Biochemist: The target is the DNA-binding transcriptional regulator YiaG from Rhodocyclus tenuis: MKSINAKTVSGADALALRREKKLNQAQFWGPIGVTQSGGSRYENGRNLPKPIRLLLAIAHGSEADSKKAVAQIRGEAS

The starting antibody Fv is: VH: EVQLLESGGGLVRPGGSLRLSCAASEFSISNDLLVWVRQAPGKGLEWVSAISPNGGYTYYADSVKSRFTISRDNSKNTLYLQMNSLRAEDTAVYYCARIPYGSDQAPALWGRGTLVTVSS VL: QSVLTQPPSVSAAPGQKVAVSCSGSSSNIGLYHVSWYQQLPGTAPKLLIYDDDSRASGIPDRFSGSKSGTSATLGITGLQTGDEADYYCGTSDYSLDANVFGGGTRLTVL

The predicted pose of the binder on its target:
């Protein structure tokens, strides 16, 4: 499974990851509260805001990616 | 050399039209977000328009919506901006630029610009 | 009247250092990465910094970027006369649903 860096993950990276996981847009974006149309815009070049980058790491990243993102949100040392 | 080159600028009267071209050399634009940025004389930079790699999503600044149309032809390695109903405030140098894959909307390669003058 | 505020001008002597500020809000710098551009007189803009603090290819390490809260800063050390230019910050804005530039800062090297 490909790791996700919450600092740098892009919409293009999200598209690639979604296709690797063989998920449709509703399946991929829905768990983090993004509509299908919102997800499509991100995949096509709309910049990901910081909360969405963090949620992508938590929802679709490795356990290590998720722990790192949670630690960042909680203000713990990386 | 790897470059973007704008053309099609010139002098036009208010209400007129121009079509700008931006040709890429020695790289393929097929995977890039492409943008137009303009700069009025003595002023700062202004985002004008953007288009996704497959052309499926476009962005326009409010000041140009319905008057300008961005398009791309990946087989000709070229970006276009159709400008209709031109106004004096559209007078600017128009730059094309590319945002490479994985970049957060930061235009990395810029053309040298083409001047559009809208005057009576 | 950009949502990103930059000082109109800054100056310093050759060999010195300078900081160029970019003040935004929670709808822009607080949510999105900041980039910095140099525009030498009569030329196109050139990307200096992306992702808040990453230097673009070929940019010397005397150029640096940083971000704190809703403000960003471009630092330039070892000033050279060739650094005399206009400098712009750029980012996205959630409320405008748009990409924006700051108004620009003219650096004079005296």
């Amino acid at each position: 499974m490909k790791s996700i860096n919450a600092k740098t993950v892009s919409g293009a990276d999200a598209l690639a990851l979604r296709r690797e996981k063989k998920l449709n847009q509703a399946q991929f974006w829905g768990p983090i509260g993004v509509t299908q149309s919102g997800g499509s815009r991100y995949e096509n070049g709309r910049n990901l805001p910081k909360p969405i980058r963090l949620l992508l790491a938590i929802a679709h990243g490795s356990e290590a990616d998720s722990k790192k993102a949670v630690a960042q949100i909680r203000g713990e040392a990386s | 050399e790897v470059q973007l080159l704008e053309s099609g600028g010139g002098l036009v009267r208010p209400g007129g039209s121009l079509r700008l071209s931006c040709a890429a050399s020695e790289f393929s634009i097929s995977n890039d977000l492409l943008v137009w940025v303009r700069q009025a004389p003595g002023k700062g930079l202004e985002w004008v328009s953007a288009i996704s790699p497959n052309g499926g999503y476009t962005y326009y600044a409010d000041s140009v919506k319905s008057r300008f149309t961005i398009s791309r032809d990946n087989s000709k390695n070229t970006l276009y901006l159709q400008m209709n109903s031109l106004r004096a405030e559209d007078t600017a140098v128009y730059y094309c630029a590319r945002i490479p894959y994985g970049s957060d909307q930061a235009p990395a390669l810029w053309g040298r610009g083409t001047l559009v003058t809208v005057s009576s | 009247q950009s949502v990103l505020t930059q000082p109109p001008s800054v100056s310093a002597a050759p060999g010195q250092k300078v900081a160029v500020s970019c003040s935004g809000s929670s709808s822009n710098i607080g949510l999105y990465h900041v980039s910095w551009y140099q525009q030498l007189p009569g030329t196109a803009p050139k990307l200096l910094i992306y992702d808040d603090d990453s230097r673009a290819s070929g940019i010397p390490d005397r150029f640096s970027g940083s971000k704190s809260g809703t403000s960003a800063t471009l630092g330039i050390t070892g000033l050279q006369t060739g650094d005399e230019a206009d400098y712009y910050c750029g980012t996205s804005d959630y409320s405008l649903d748009a990409n924006v530039f700051g108004g620009g800062t003219r650096l004079t090297v005296l």

Where do they meet?

Structural biologist: Mainly along target residues 40 to 53, a loop and its flanking helices, plus K7 and A12. HC and LC mark the antibody's heavy and light chains, unmarked residues are the target's, and numbering is sequential along each chain. All structures and outcomes here are computed, not measured.

Biochemist: The first round is HC Y59W/LC N99W. What happens?

Structural biologist: HC Y59 has no consistent contact, and LC N99 grazes N47. The calculation favors the pair, which becomes the working design. HC W59 rests against R46, while LC W99 still only grazes N47. The broad indole may suit arginine's flat, charged group, though neither substitution is isolated.

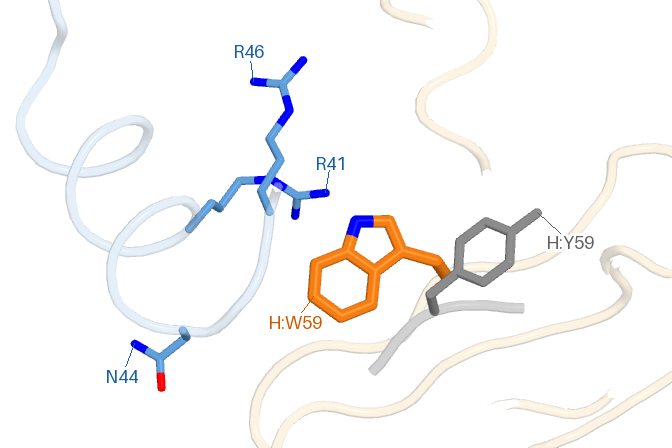
HC Y59W near R41, N44 and R46, with the old side chain gray, the new one orange and target residues blue. Throughout, dashed lines are the polar contacts of just the one model drawn; the description keeps to bonds found in a majority of the models.

Biochemist: And HC Y57R/LC Y32F?

Structural biologist: HC Y57 hydrogen-bonds to S40 and lies against R41 and N44; LC Y32 covers N47, L48 and P49. This variant is far less likely to bind, by the model, and has no reliable pose. Repulsion from R41 or the lost hydroxyls could be responsible.

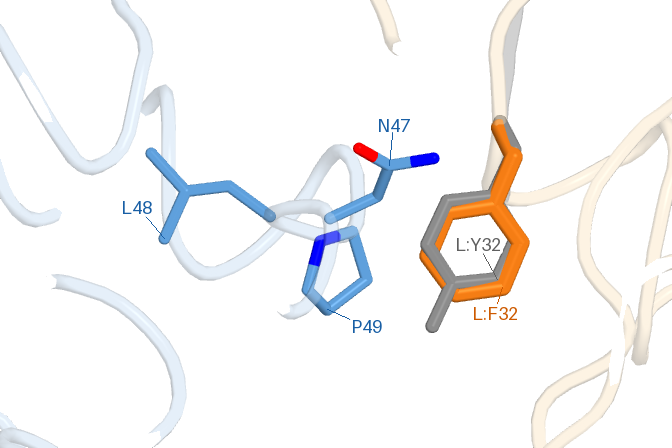
LC Y32F, overlaid on the earlier pose, with N47, L48 and P49.

Biochemist: What about HC Y101F/HC G102V?

Structural biologist: HC Y101 touches A12 and hydrogen-bonds to the E43 backbone; HC G102 brushes S10 and A12. The calculation strongly disfavors the pair. No dependable placement emerges. Valine might strain a loop shaped around glycine, but phenylalanine could also contribute.

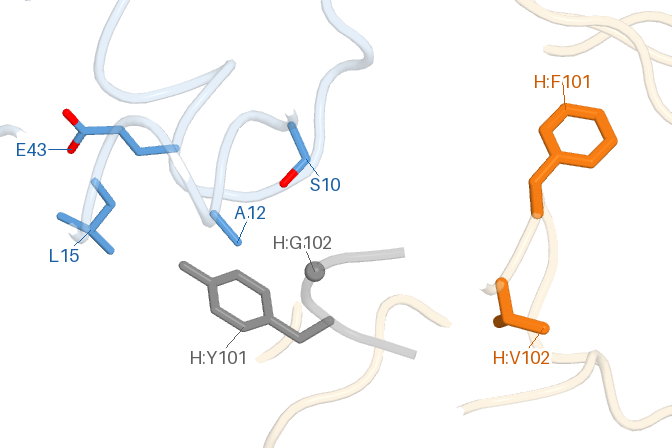
HC Y101F/HC G102V, overlaid on the earlier pose, with S10, A12, L15 and E43.

Biochemist: How does HC S52N/LC S92D fare?

Structural biologist: HC S52 scarcely reaches N44, and LC S92 hydrogen-bonds to N47. By the model, binding is more likely, so both substitutions carry forward. HC N52 hydrogen-bonds to the side chain and backbone of N44, while LC D92 keeps the N47 bond and adds a salt bridge to R46. Either gain could explain it.

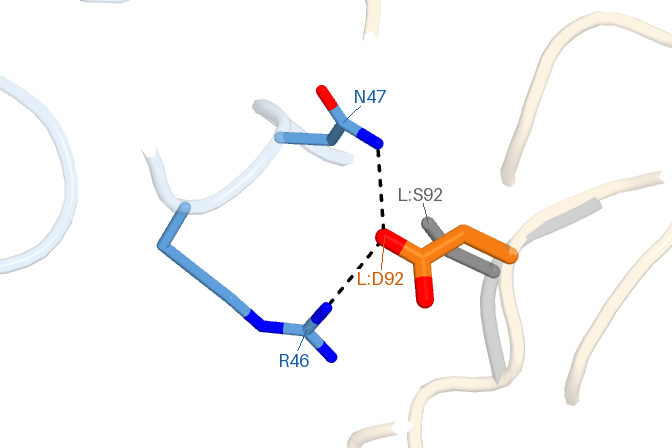
LC S92D with R46 and N47.

Biochemist: And HC D104G/LC D92S?

Structural biologist: HC D104 skims N47, while LC D92 engages R46 and N47. The combination is strongly disfavored by the calculation. Serine cannot form the salt bridge, but without a trustworthy pose, the contacts don't establish a cause.

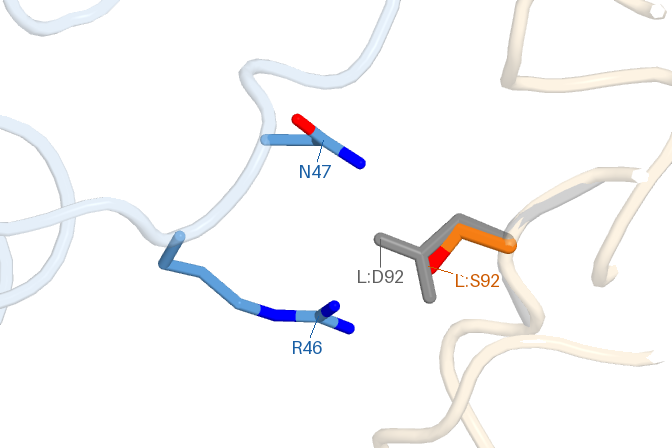
LC D92S, overlaid on the earlier pose, with R46 and N47.

Biochemist: What about tyrosines there, HC D104Y/LC D92Y?

Structural biologist: They replace the same aspartates beside R46 and N47, and the model rates binding less likely. HC Y104 finds no stable partner; LC Y92 leans on N47 without the salt bridge or hydrogen bond. Added bulk seems a poor exchange for polar contacts here.

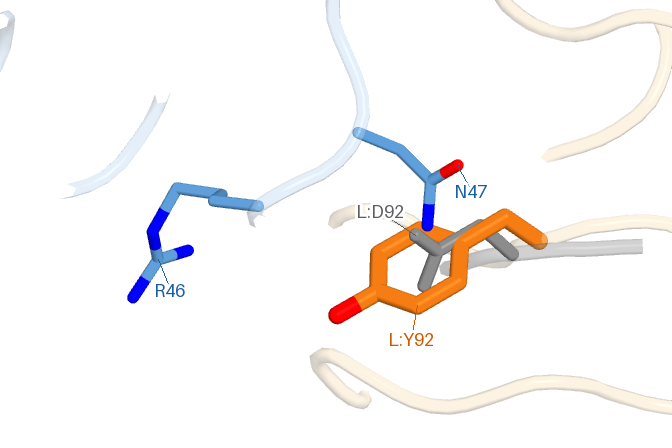
LC D92Y with R46 and N47.

Biochemist: And HC Q105R/LC D92M?

Structural biologist: In the working design, HC Q105 has no persistent contact, and LC D92 still holds R46 and N47. The calculation heavily disfavors this variant, leaving its placement uncertain. Adding a positive charge while removing a negative one may suit this arginine-rich surface poorly.

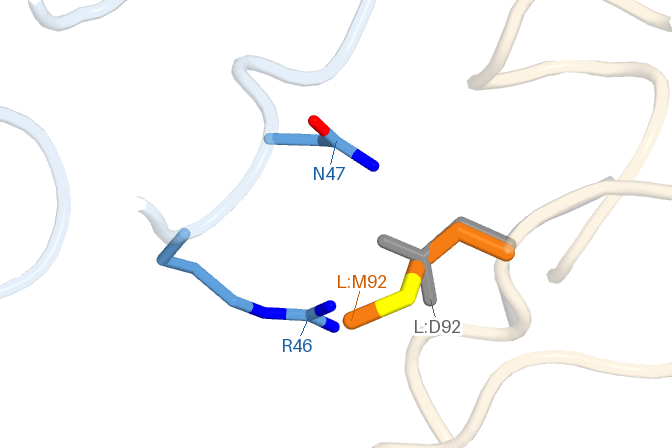
LC D92M, overlaid on the earlier pose, with R46 and N47.

Biochemist: What does HC W59D/HC Q105Y do?

Structural biologist: HC W59 lies over G45 and R46, while HC Q105 remains unengaged. Binding becomes less likely, by the model. HC Y105 gains packing and a backbone hydrogen bond with N47, but HC D59 merely brushes R41. HC N52 loses its bond to the N44 backbone, and HC Y57 trades its S40 bond for one to R41. Losing the indole plausibly unsettles these neighbors.

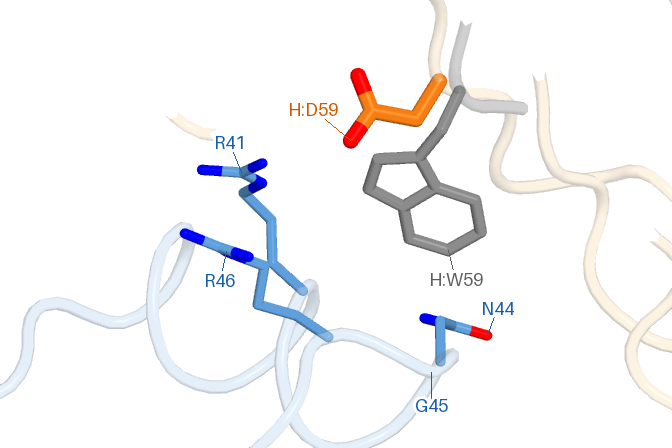
HC W59D with R41, N44, G45 and R46.

Biochemist: How about LC L31D/LC Y32A?

Structural biologist: LC L31 sits against P49 and P51, its backbone bonded to that of K50; LC Y32 spans N47 through P49. The pair is strongly disfavored by the calculation. LC D31 retains the K50 and P51 contacts, but neither new residue packs against P49. Fresh contacts from LC D31, LC D92 and LC Y94 apparently cannot replace that nonpolar cover.

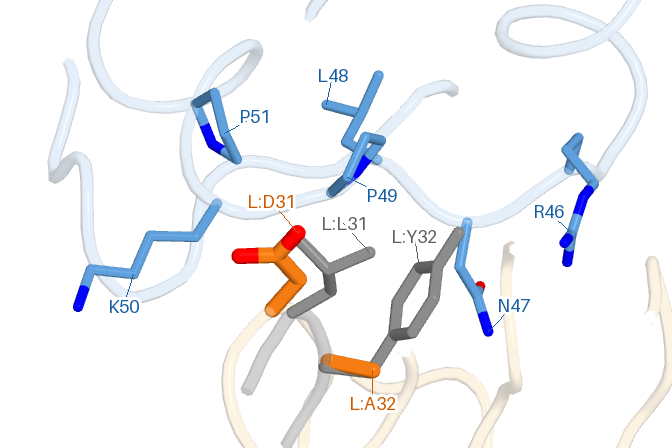
LC L31D/LC Y32A with target residues R46 through P51.

Biochemist: And HC Y101K/LC D92S?

Structural biologist: HC Y101 rests on A12, and LC D92 pairs with R46 and N47. The model finds this variant more likely to bind, making it the working design. HC K101 has no regular contact, and LC S92 keeps only the N47 bond. The contacts don't explain the gain, but that salt bridge is evidently dispensable here.

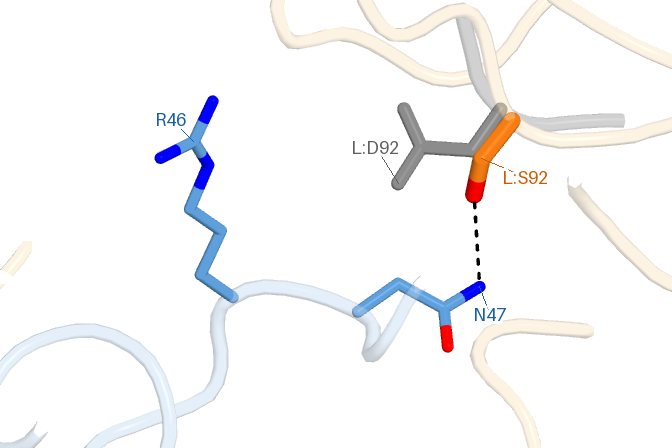
LC D92S with R46 and N47.

Biochemist: What comes of LC Y32D/LC S92N?

Structural biologist: LC Y32 covers N47 through P49, and LC S92 bonds to N47. Binding is far less likely, by the model, with no credible pose. Losing the ring over the target loop is a plausible cause, though asparagine may contribute.

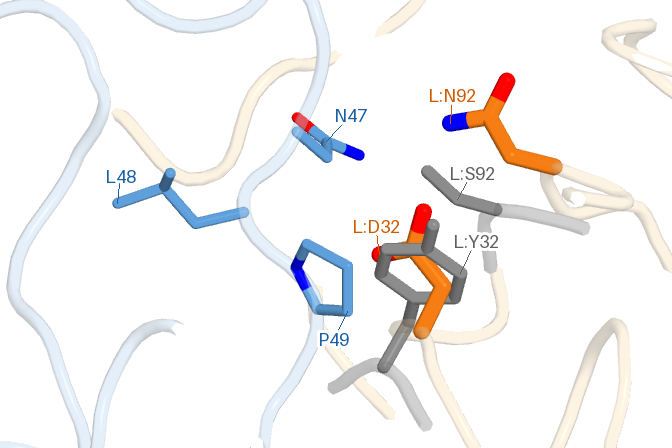
LC Y32D/LC S92N, overlaid on the earlier pose, with N47, L48 and P49.

Biochemist: And HC W59Y/LC Y94L?

Structural biologist: HC W59 covers G45 and R46, which LC Y94 only just reaches at R46. The calculation disfavors this by a wide margin. HC Y59 makes glancing contacts with R41, N44 and R46, LC L94 grazes R46, and HC N52 loses its bond to the N44 backbone. That bond disappears with both tryptophan replacements, suggesting the larger ring helps seat this loop.

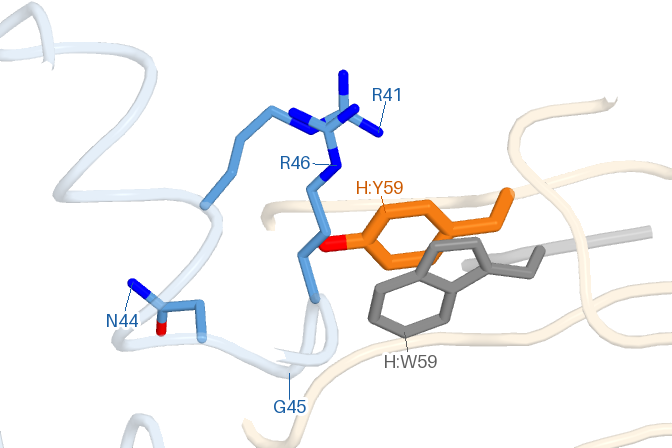
HC W59Y with R41, N44, G45 and R46.

Biochemist: What about a round with HC D104G alone?

Structural biologist: HC D104 now hydrogen-bonds to N47. The substitution is favored by the calculation and joins the working design. Glycine makes no lasting contact, so perhaps it lets the loop relax. Context seems to matter: the earlier, strongly disfavored HC D104G/LC D92S variant differs from this one only in having HC Y101.

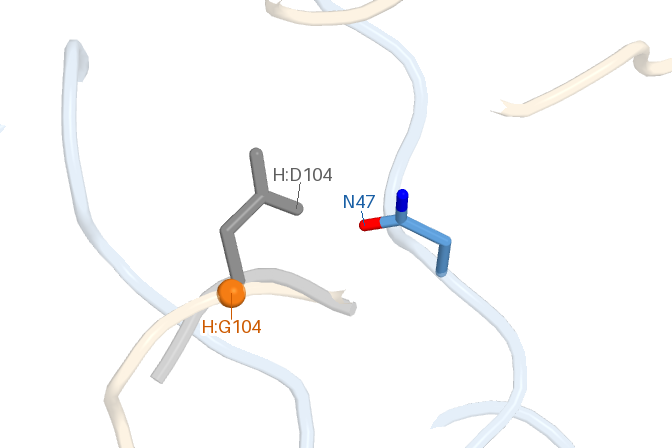
HC D104G with N47.

Biochemist: And LC D97G?

Structural biologist: LC D97 forms a salt bridge with R46. Without it, the design is far less likely to bind, by the model. Glycine makes no steady contact, and HC W59 also loses its packing against R46. The carboxylate probably holds the arginine where the indole can meet it.

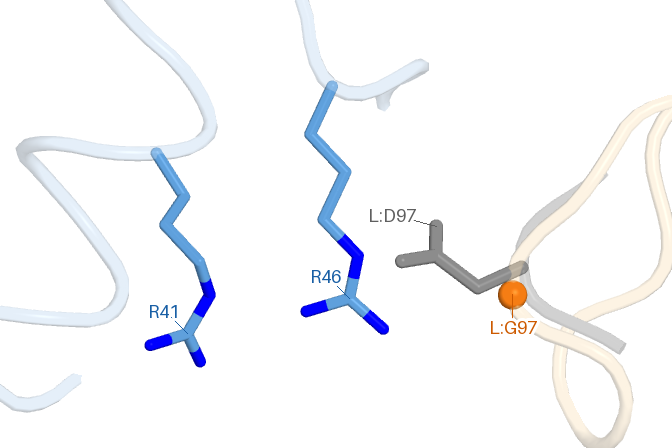
LC D97G with R41 and R46.

Biochemist: What about HC K101F/LC D97E?

Structural biologist: HC K101 lightly touches A12, and LC D97 pairs with R46. The calculation strongly disfavors the variant and cannot place it reliably. Glutamate keeps the charge but may be too long; phenylalanine, present in an earlier disfavored pair too, could equally be responsible.

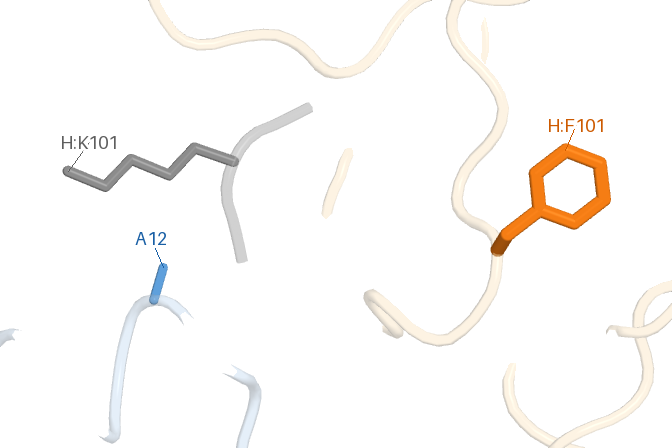
HC K101F, overlaid on the earlier pose, with A12.

Biochemist: Which design is best overall?

Structural biologist: The one carrying HC S52N/HC Y59W/HC Y101K/HC D104G/LC N99W: VH: EVQLLESGGGLVRPGGSLRLSCAASEFSISNDLLVWVRQAPGKGLEWVSAINPNGGYTWYADSVKSRFTISRDNSKNTLYLQMNSLRAEDTAVYYCARIPKGSGQAPALWGRGTLVTVSS VL: QSVLTQPPSVSAAPGQKVAVSCSGSSSNIGLYHVSWYQQLPGTAPKLLIYDDDSRASGIPDRFSGSKSGTSATLGITGLQTGDEADYYCGTSDYSLDAWVFGGGTRLTVL

By the model, it is far more likely to bind than the starting design, and its interface is confidently predicted.

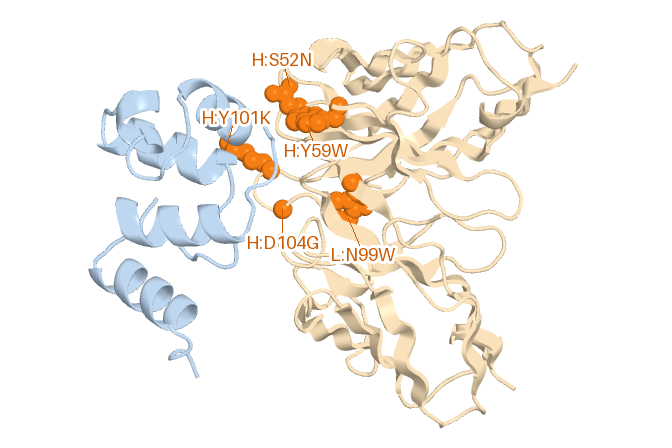
The final complex, with the target pale blue, the binder pale orange and side chains differing from the start as orange spheres.

Biochemist: So what does this target want?

Structural biologist: The predictions favor meeting R46 with a carboxylate at LC D97, the clearest single requirement, and a broad aromatic at HC W59. They favor nonpolar cover around P49 from LC L31 and LC Y32, and a hydrogen-bonding ring at HC Y57 against S40, R41 and N44. Polar side chains supply further hydrogen bonds: HC N52 to the N44 backbone, HC Q105 to the G45 backbone, and LC S92 to N47. At the edge, LC H33 and LC D53 engage K7.

Alongside HC K101, the predictions prefer glycine to aspartate at HC 104. They argue against removing the LC 97 charge and, on evidence from paired substitutions only, against shrinking the interface aromatics, bulk at LC 92, phenylalanine at HC 101, or new arginines facing this basic surface.